# Reading a Binder's Interface on a Phage Tail Protein

A tyrosine in a loop is the landmark of this site. It offers an aromatic ring with a hydroxyl group, so a binder can meet it with greasy side chains or polar ones. The target is a phage tail protein from Pseudomonas, possibly one domain of it.

Target sequence: MVDSRAAMTSSAHICYNSKRFSLTLSDIAKHLRENSSWHVSVTEWSGYGTVVPQLLVQTPIPFLIQIEDDPDWVPGEIQEIIEWEDLDPNSDIAQRIAQCDARLAVQSTTTDQVINDGSSITVSTLGTAIDPSNFEISDVLIVLCRKIEGVIHDCVNGGVTVR

The binder is a 72-residue minibinder, and most of its contacts come from its second helix.

Starting binder sequence: PTEEEILKAKEELEEKIEELKKAIKESKDNEEKHELIQQARDGIWEMRLVKAGLKKARKLRDENGGTPDEVL

This is the structural model for those sequences.
Amino acid sequence: MVDSRAAMTSSAHICYNSKRFSLTLSDIAKHLRENSSWHVSVTEWSGYGTVVPQLLVQTPIPFLIQIEDDPDWVPGEIQEIIEWEDLDPNSDIAQRIAQCDARLAVQSTTTDQVINDGSSITVSTLGTAIDPSNFEISDVLIVLCRKIEGVIHDCVNGGVTVR
Amino acid sequence: PTEEEILKAKEELEEKIEELKKAIKESKDNEEKHELIQQARDGIWEMRLVKAGLKKARKLRDENGGTPDEVL
Repeated sequence: MVDSRAAMTSSAHICYNSKRFSLTLSDIAKHLRENSSWHVSVTEWSGYGTVVPQLLVQTPIPFLIQIEDDPDWVPGEIQEIIEWEDLDPNSDIAQRIAQCDARLAVQSTTTDQVINDGSSITVSTLGTAIDPSNFEISDVLIVLCRKIEGVIHDCVNGGVTVR
Repeated sequence: PTEEEILKAKEELEEKIEELKKAIKESKDNEEKHELIQQARDGIWEMRLVKAGLKKARKLRDENGGTPDEVL
């Protein structure tokens, strides 16, 4: 248990209220560049006749960031967290989730997975002793999360927190 | 890809994601459960692209005055 914190997991969501906080990938990239030494680039993920922009953040365990804000489905998926995580629907945390309508999707990847026009993305822990059951959102992203009053859902280990 | 092909892909992916969510709830092995969650997340990630593609296909249809078949 003690050493599980050294491992990175593959994904988390930072849920927020887009009516109160306007956020773009450019805003996120600026924040990361100003507050870390990480190289941040915009890449494209393509298929189904379209492309979706995302950030590639090159840390020892690279990760991708997308913004999910489509009102047709994103708010509903955020509310599912209450049932998935067995939260008390009357709790303060569930009430905060109820006000969220957008989220940042954060997913670990390998650097090599976005080389050729972003045609595929694979999550990997190759060449490291990383336990994929743990994901720790970097301190830089936690600062951003606080600024947008976000709710963090750990998609791998479970759990919902406000940091 | 046509609007119909994208819609079919969306429906198939929704079914797969729902199957994974059921398997996650039923899993008793922590490592298996986390693998299933990662697969569901990969599907949810792909769903964003599928939905964006469908939205684009519908927008192009609307800009052309309706479906290709409505001209006739």

The tyrosine is the target's Y48. Nearby stand three target tryptophans: W45 on a strand, W73 in a loop and W84 on an acidic helix. The binder has its own W45, so each mention says whose it is.

Everything below, shapes and verdicts alike, is computed, and no experiment has tested it. Each mutant is compared with the reference, the best design so far, which at first is the starting design.

## Around the tyrosine loop

Tell me if E46D compromises predicted binding. In the reference, binder E46 on helix 2 packs against the target's W45 and hydrogen-bonds to Y48.

No, predicted binding is intact, and the reference stays as it is. D46 loses the bond to Y48 and only grazes W45. Aspartate keeps the charge but is shorter, and the contact it gives up probably contributes little.

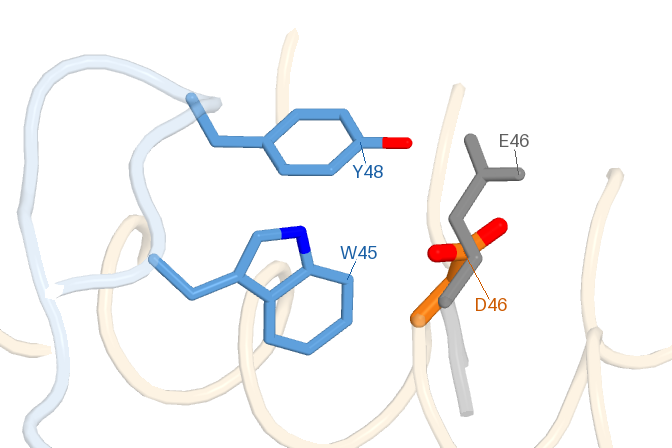
E46D beside the target's W45 and Y48, with the old side chain gray, the new one orange and the target's residues blue. Dashes in these pictures mark polar contacts in a single prediction; the text follows the consensus of the predictions, so the two can differ.

Is I6F likely to make the binder stickier toward the target? Binder I6, on helix 1, lightly brushes Y48.

No, it is predicted to be much less sticky, so the change is dropped. F6 actually packs more fully on Y48, but binder L49 loses its contact with that tyrosine and K56 loses T50. The larger ring may crowd out its neighbors.

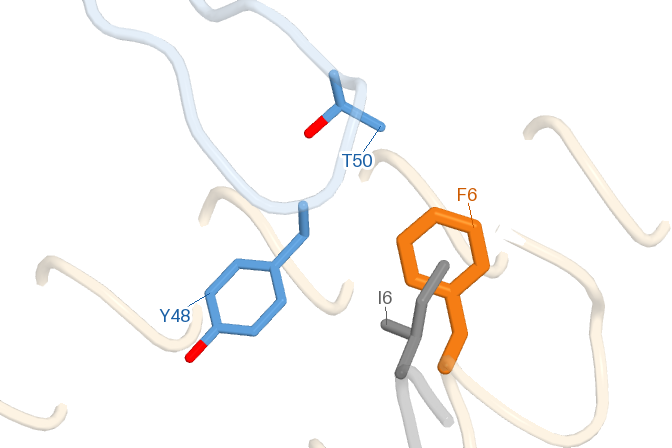
I6F near the target's Y48 and T50.

What's the predicted binding verdict on A52V/K56L? Binder A52 makes only slight contact with T50 and V52 on a target strand. K56 packs on T50 and hydrogen-bonds to the backbone of G49. Both sit on helix 2.

Indifferent: no real change is predicted, and the reference stands. V52 now packs on T50 and V52 of the target, while L56 has no hydrogen bond to offer. The binder also shifts, so gains and losses may simply offset each other.

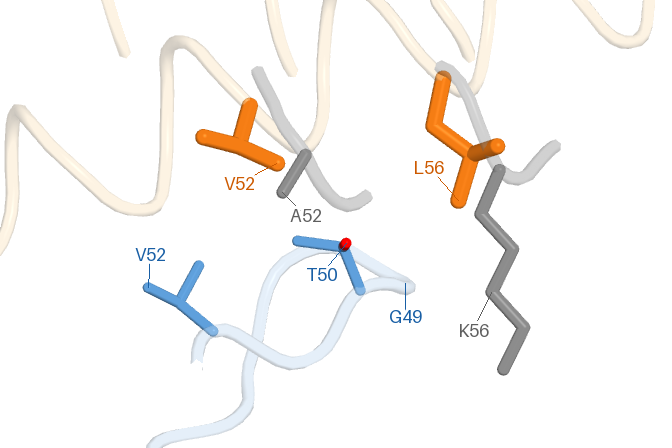
A52V/K56L near the target's G49, T50 and V52.

Classify the predicted effect of L49S/A52Y on interface affinity: enhancing, neutral or detrimental? Binder L49, on helix 2, packs across W45, S46, G47, Y48 and V52 of the target. A52 still touches T50 and V52 only lightly.

Detrimental, by prediction, and neither change is kept. S49 holds on to Y48 and hydrogen-bonds to the backbone of G47, but its other packing is gone. Y52 gains T50, V52 and W73. The likely weak point is serine, too small and polar to replace leucine's greasy surface, though the paired change and a shifted pose leave some doubt.

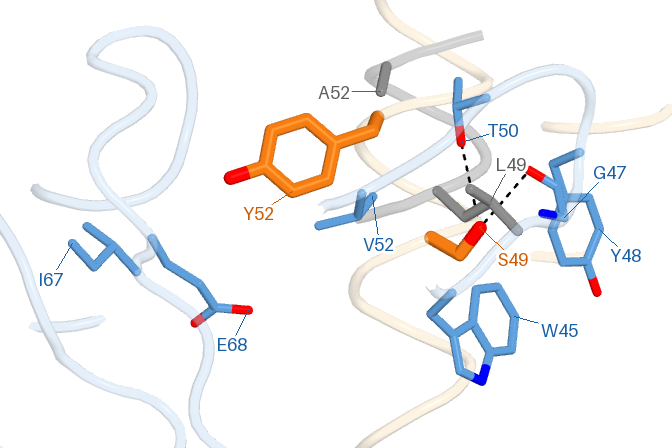
L49S/A52Y among target residues including W45, G47, Y48, T50 and V52.

## From the tryptophans to the central strands

Does the E35R/A40V/R48N variant enhance predicted binding to the target? All three positions are on helix 2. Binder E35 and A40 have no steady target contact, while R48 packs on Q66 and E68 and hydrogen-bonds to Q66.

Yes, predicted binding improves, and this mutant becomes the reference with all three changes. V40 now packs on W84, a sensible match of greasy with aromatic. N48 hydrogen-bonds to Q66 and E68 and packs on E68 and W73. R35 still touches nothing steadily. Since the changes came together, none can claim the gain.

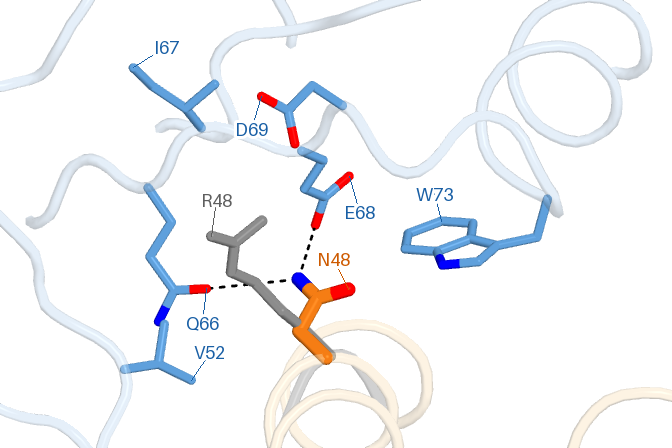
R48N near the target's Q66, E68 and W73.

Tell me if K51V/G53L compromises predicted binding. Binder K51 packs on W73, and G53 skims Y48 and T50; both are on helix 2.

No, predicted binding is intact, and the reference is unchanged. L53 packs on Y48 and T50, but P1 and A9 of the binder let go of Y48, while V51 merely grazes D70. The new greasy contact seems to replace old ones rather than add to them.

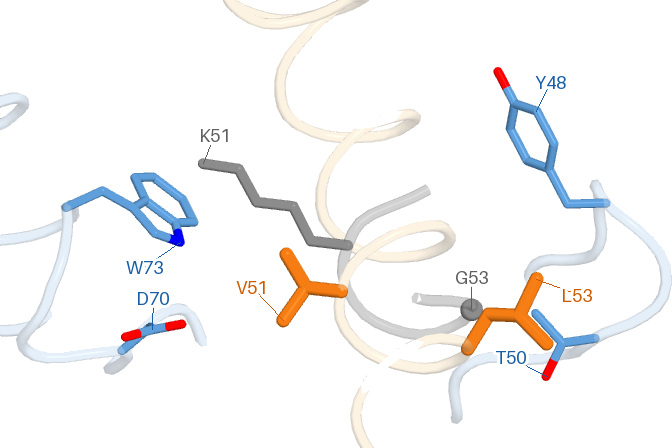
K51V/G53L near the target's Y48, T50, D70 and W73.

Is I6W/W45T likely to make the binder stickier toward the target? Binder I6 packs on Y48. Binder W45, on helix 2, lies against the target's own W45 and against L64, Q66, A105 and Q107 on its strands.

No, it is predicted to be far less sticky, and the reference holds. The model no longer settles on a reliable placement for either new residue, so there are no new contacts to interpret. Threonine lacks the broad aromatic surface of tryptophan, which may matter here, but the pair cannot be separated.

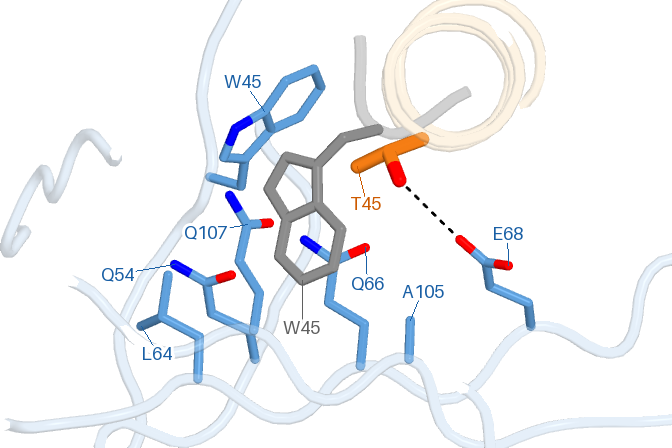
W45T near target residues including W45, L64, Q66, A105 and Q107.

## The acidic helix and the far strands

What's the predicted binding verdict on H34Q/D42Q/K55R? On helix 2, binder H34 hydrogen-bonds to E85 and packs on E85, V156 and G158. D42 hydrogen-bonds to Q107, and K55 has no steady contact.

Unfavorable: weaker binding is predicted, and all three changes are left behind. R55 gains a salt bridge with D70, but Q34 finds no steady partner and Q42 only skims V123. The pose moves too. Losing the polar contacts at 34 and 42 probably costs more than the new charge pair returns.

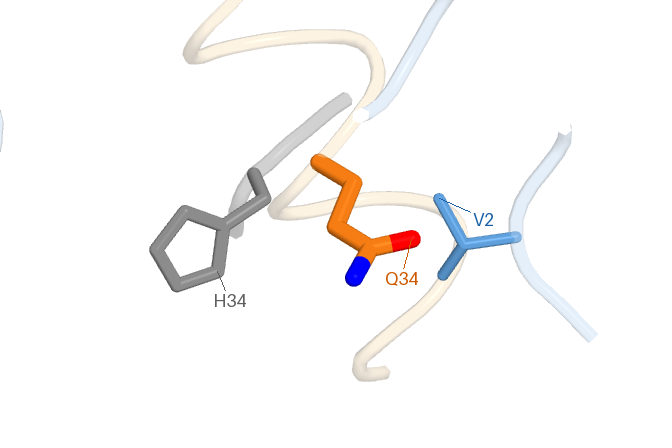
H34Q near the target's V2, with the old binder laid onto the new pose.

Classify the predicted effect of I24T/E46K on interface affinity: enhancing, neutral or detrimental? Binder I24, on helix 1, packs on W84, and E46 hydrogen-bonds to Y48.

Detrimental, by prediction, so the reference remains. K46 keeps the bond to Y48 and packs on it, whereas T24 loses W84. Binder K33 also drops its bonds to W84's backbone and D86. The smaller, more polar threonine is a plausible culprit, though the pairing leaves this unproven.

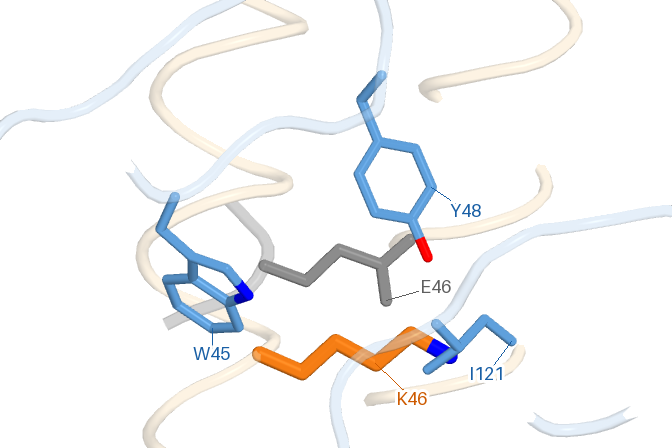
E46K near the target's W45, Y48 and I121.

Does the H34R/E46I variant enhance predicted binding to the target? The reference still has H34 on E85, V156 and G158, and E46 bonded to Y48.

No, predicted binding is unaltered, and neither change is adopted. R34 forms a salt bridge with E85 and packs on G158; I46 turns to I121 and V123. Arginine's positive charge suits the acidic E85, which may be why this position tolerates it.

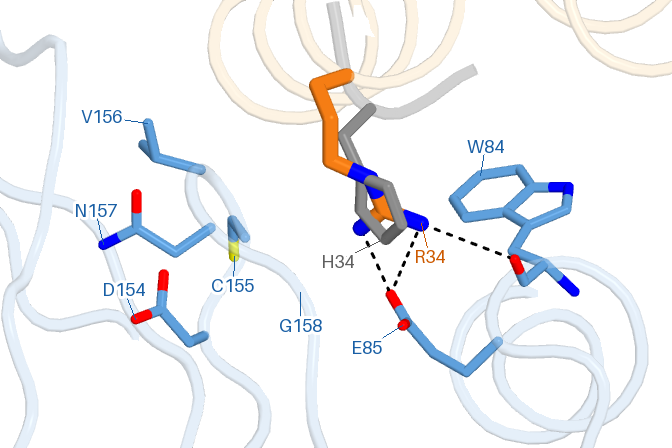
H34R near target residues including W84, E85, V156 and G158.

Tell me if I44N/V50I compromises predicted binding. On helix 2, binder I44 packs on W73 and E77, and V50 packs on Y48.

It doesn't; predicted binding strengthens, and the mutant becomes the reference with both changes. N44 keeps W73 and E77 and adds a hydrogen bond to R103, a polar partner isoleucine could not serve. I50 stays on Y48. That new bond may help, but the changes were not tested apart.

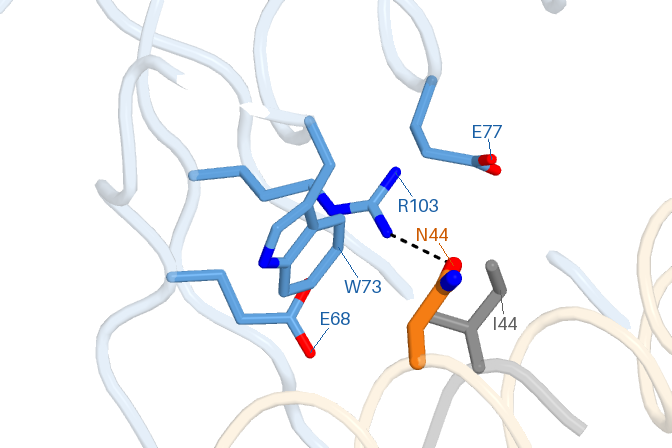
I44N near the target's E68, W73, E77 and R103.

Is I37M/Q39L likely to make the binder stickier toward the target? Binder I37 packs on W84, and Q39 has no steady contact; both are on helix 2.

No, it is likely less sticky by prediction, and the reference stays. M37 still packs on W84, and L39 still touches nothing steadily. Elsewhere H34 loses its packing on E85 and N44 its bond to R103. Why these distant contacts slip is not clear from the model.

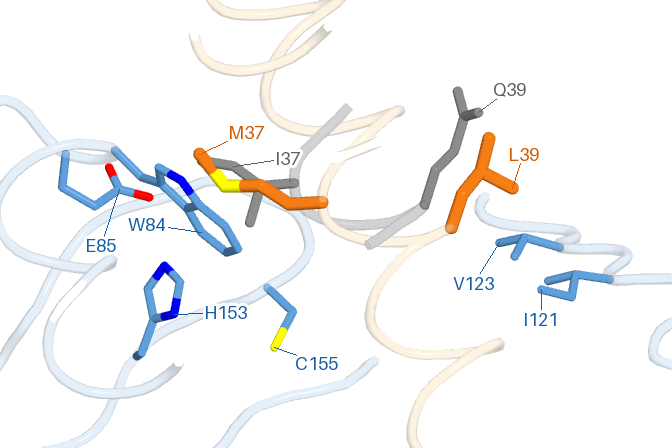
I37M/Q39L near target residues including W84, E85 and C155.

What's the predicted binding verdict on R41A? Binder R41, on helix 2, packs on S11, H13, Q107 and C155.

Favorable: stronger binding is predicted, and A41 enters the reference. It barely reaches S11 and H13, but binder I37 now packs on C155 as well as W84. The bulky, charged arginine may have been a poor fit among these partners, despite its many contacts.

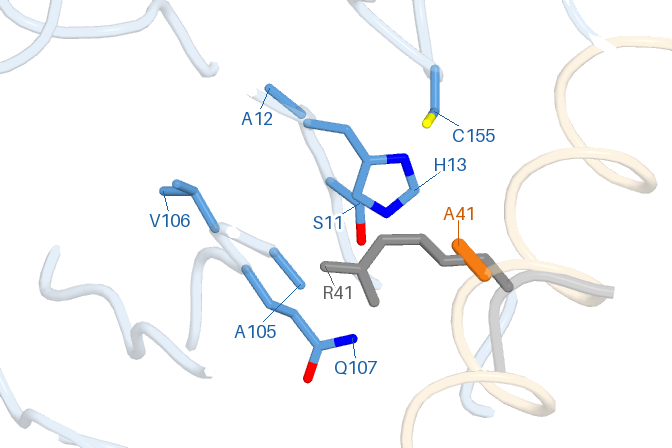
R41A near target residues including S11, H13, Q107 and C155.

## The polar rim and the tyrosine again

Classify the predicted effect of E46Q/K51H on interface affinity: enhancing, neutral or detrimental? Binder E46 hydrogen-bonds to Y48, and K51 forms salt bridges with D70 and D72 in a target loop.

Neutral, by prediction, so the reference is kept. Q46 still bonds to Y48 and packs on it. H51 hydrogen-bonds to D70 and packs on D70 and W73. Histidine can meet both an acid and an aromatic ring, which may make up for the lost salt bridges.

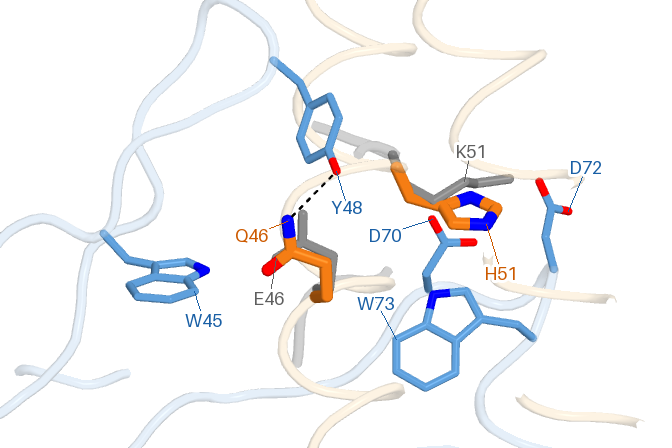
E46Q/K51H near the target's W45, Y48, D70, D72 and W73.

Does the Q38K variant enhance predicted binding to the target? Binder Q38, on helix 2, packs on T9, S10 and S11, with hydrogen bonds to S11 and to the backbone of T9 and S11.

No, predicted binding is unaltered, and Q38 stays. K38 keeps the packing, adds V156 and bonds to T9. Both side chains are long and polar, so either seems able to serve this stretch.

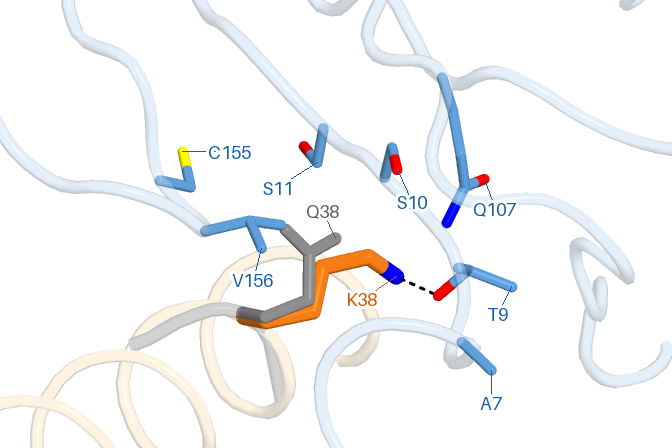
Q38K near target residues including T9, S10, S11 and V156.

Tell me if I50V/A52G compromises predicted binding. Binder I50 packs on Y48, and A52 brushes T50 and V52.

No, predicted binding is intact, and the reference does not move. V50 still packs on Y48, and G52 just touches T50. Valine is slightly smaller than isoleucine but equally greasy, which probably suffices here.

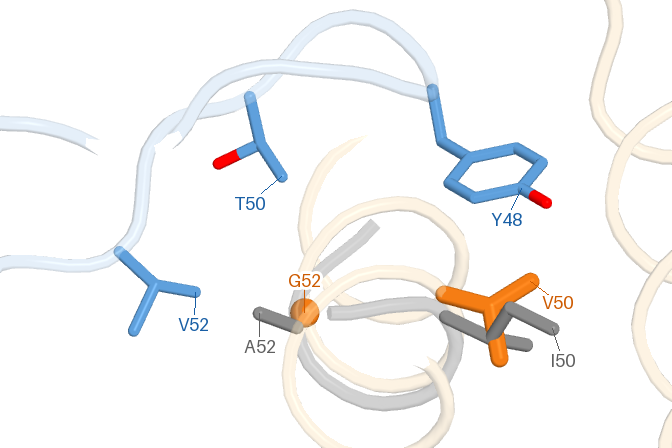
I50V/A52G near the target's Y48, T50 and V52.

Is E46I likely to make the binder stickier toward the target? Binder E46 again supplies a hydrogen bond to Y48.

No, its stickiness is predicted to be unchanged, so E46 remains. I46 gives up that bond and packs on the target's W45 instead. A greasy contact with an aromatic ring seems a fair exchange for a polar one.

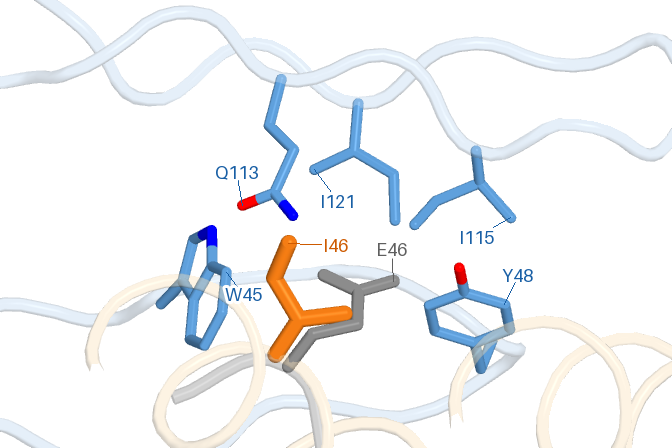
E46I near target residues including W45, Y48 and I121.

The overall best is therefore the reference set by R41A, which also carries E35R, A40V, I44N, R48N and V50I. It is predicted to be far better than the starting design.

Final binder sequence: PTEEEILKAKEELEEKIEELKKAIKESKDNEEKHRLIQQVADGNWEMNLIKAGLKKARKLRDENGGTPDEVL

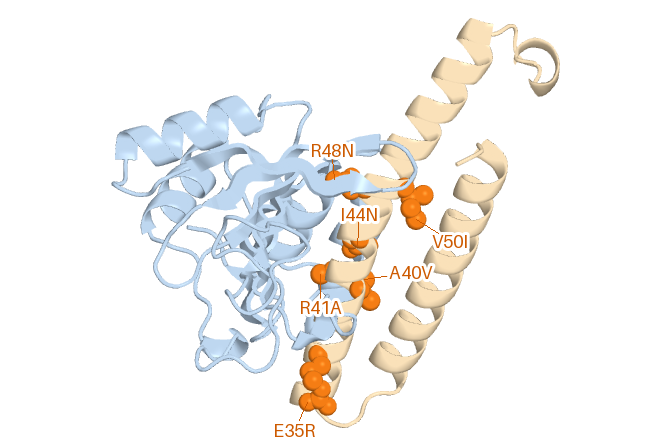
The whole final complex, with the target pale blue, the binder pale orange and the side chains that differ from the start shown as orange spheres.

## What this target wants from a binder

The predictions favor a greasy and aromatic core with polar residues around it. Binder L49 and W45 cover the target's W45 and its neighboring strands, and the mutants replacing them with small polar residues fared worse, though always with a second change. At position 6, isoleucine suits Y48; phenylalanine alone is strongly disfavored, and tryptophan failed in a pair. I24 and I37 offer greasy surface to W84, with V40 beside them.

Around this core, charge and hydrogen bonding matter. Position 34 appears to want a side chain that reaches E85, as histidine and arginine do. N44 can meet R103, and N48 can meet Q66. K21, K25 and K33 suit the acidic helix and D86, while K51 suits D70 and D72, though position 51 tolerates substitutes.

Position 46 is forgiving: acid, amide and greasy side chains all come out about even. Position 38 accepts glutamine or lysine. At 41, small alanine is favored over arginine, a reminder that more contacts need not mean stronger predicted binding. What to avoid is extra bulk at position 6, and probably the loss of greasy surface facing the tryptophans.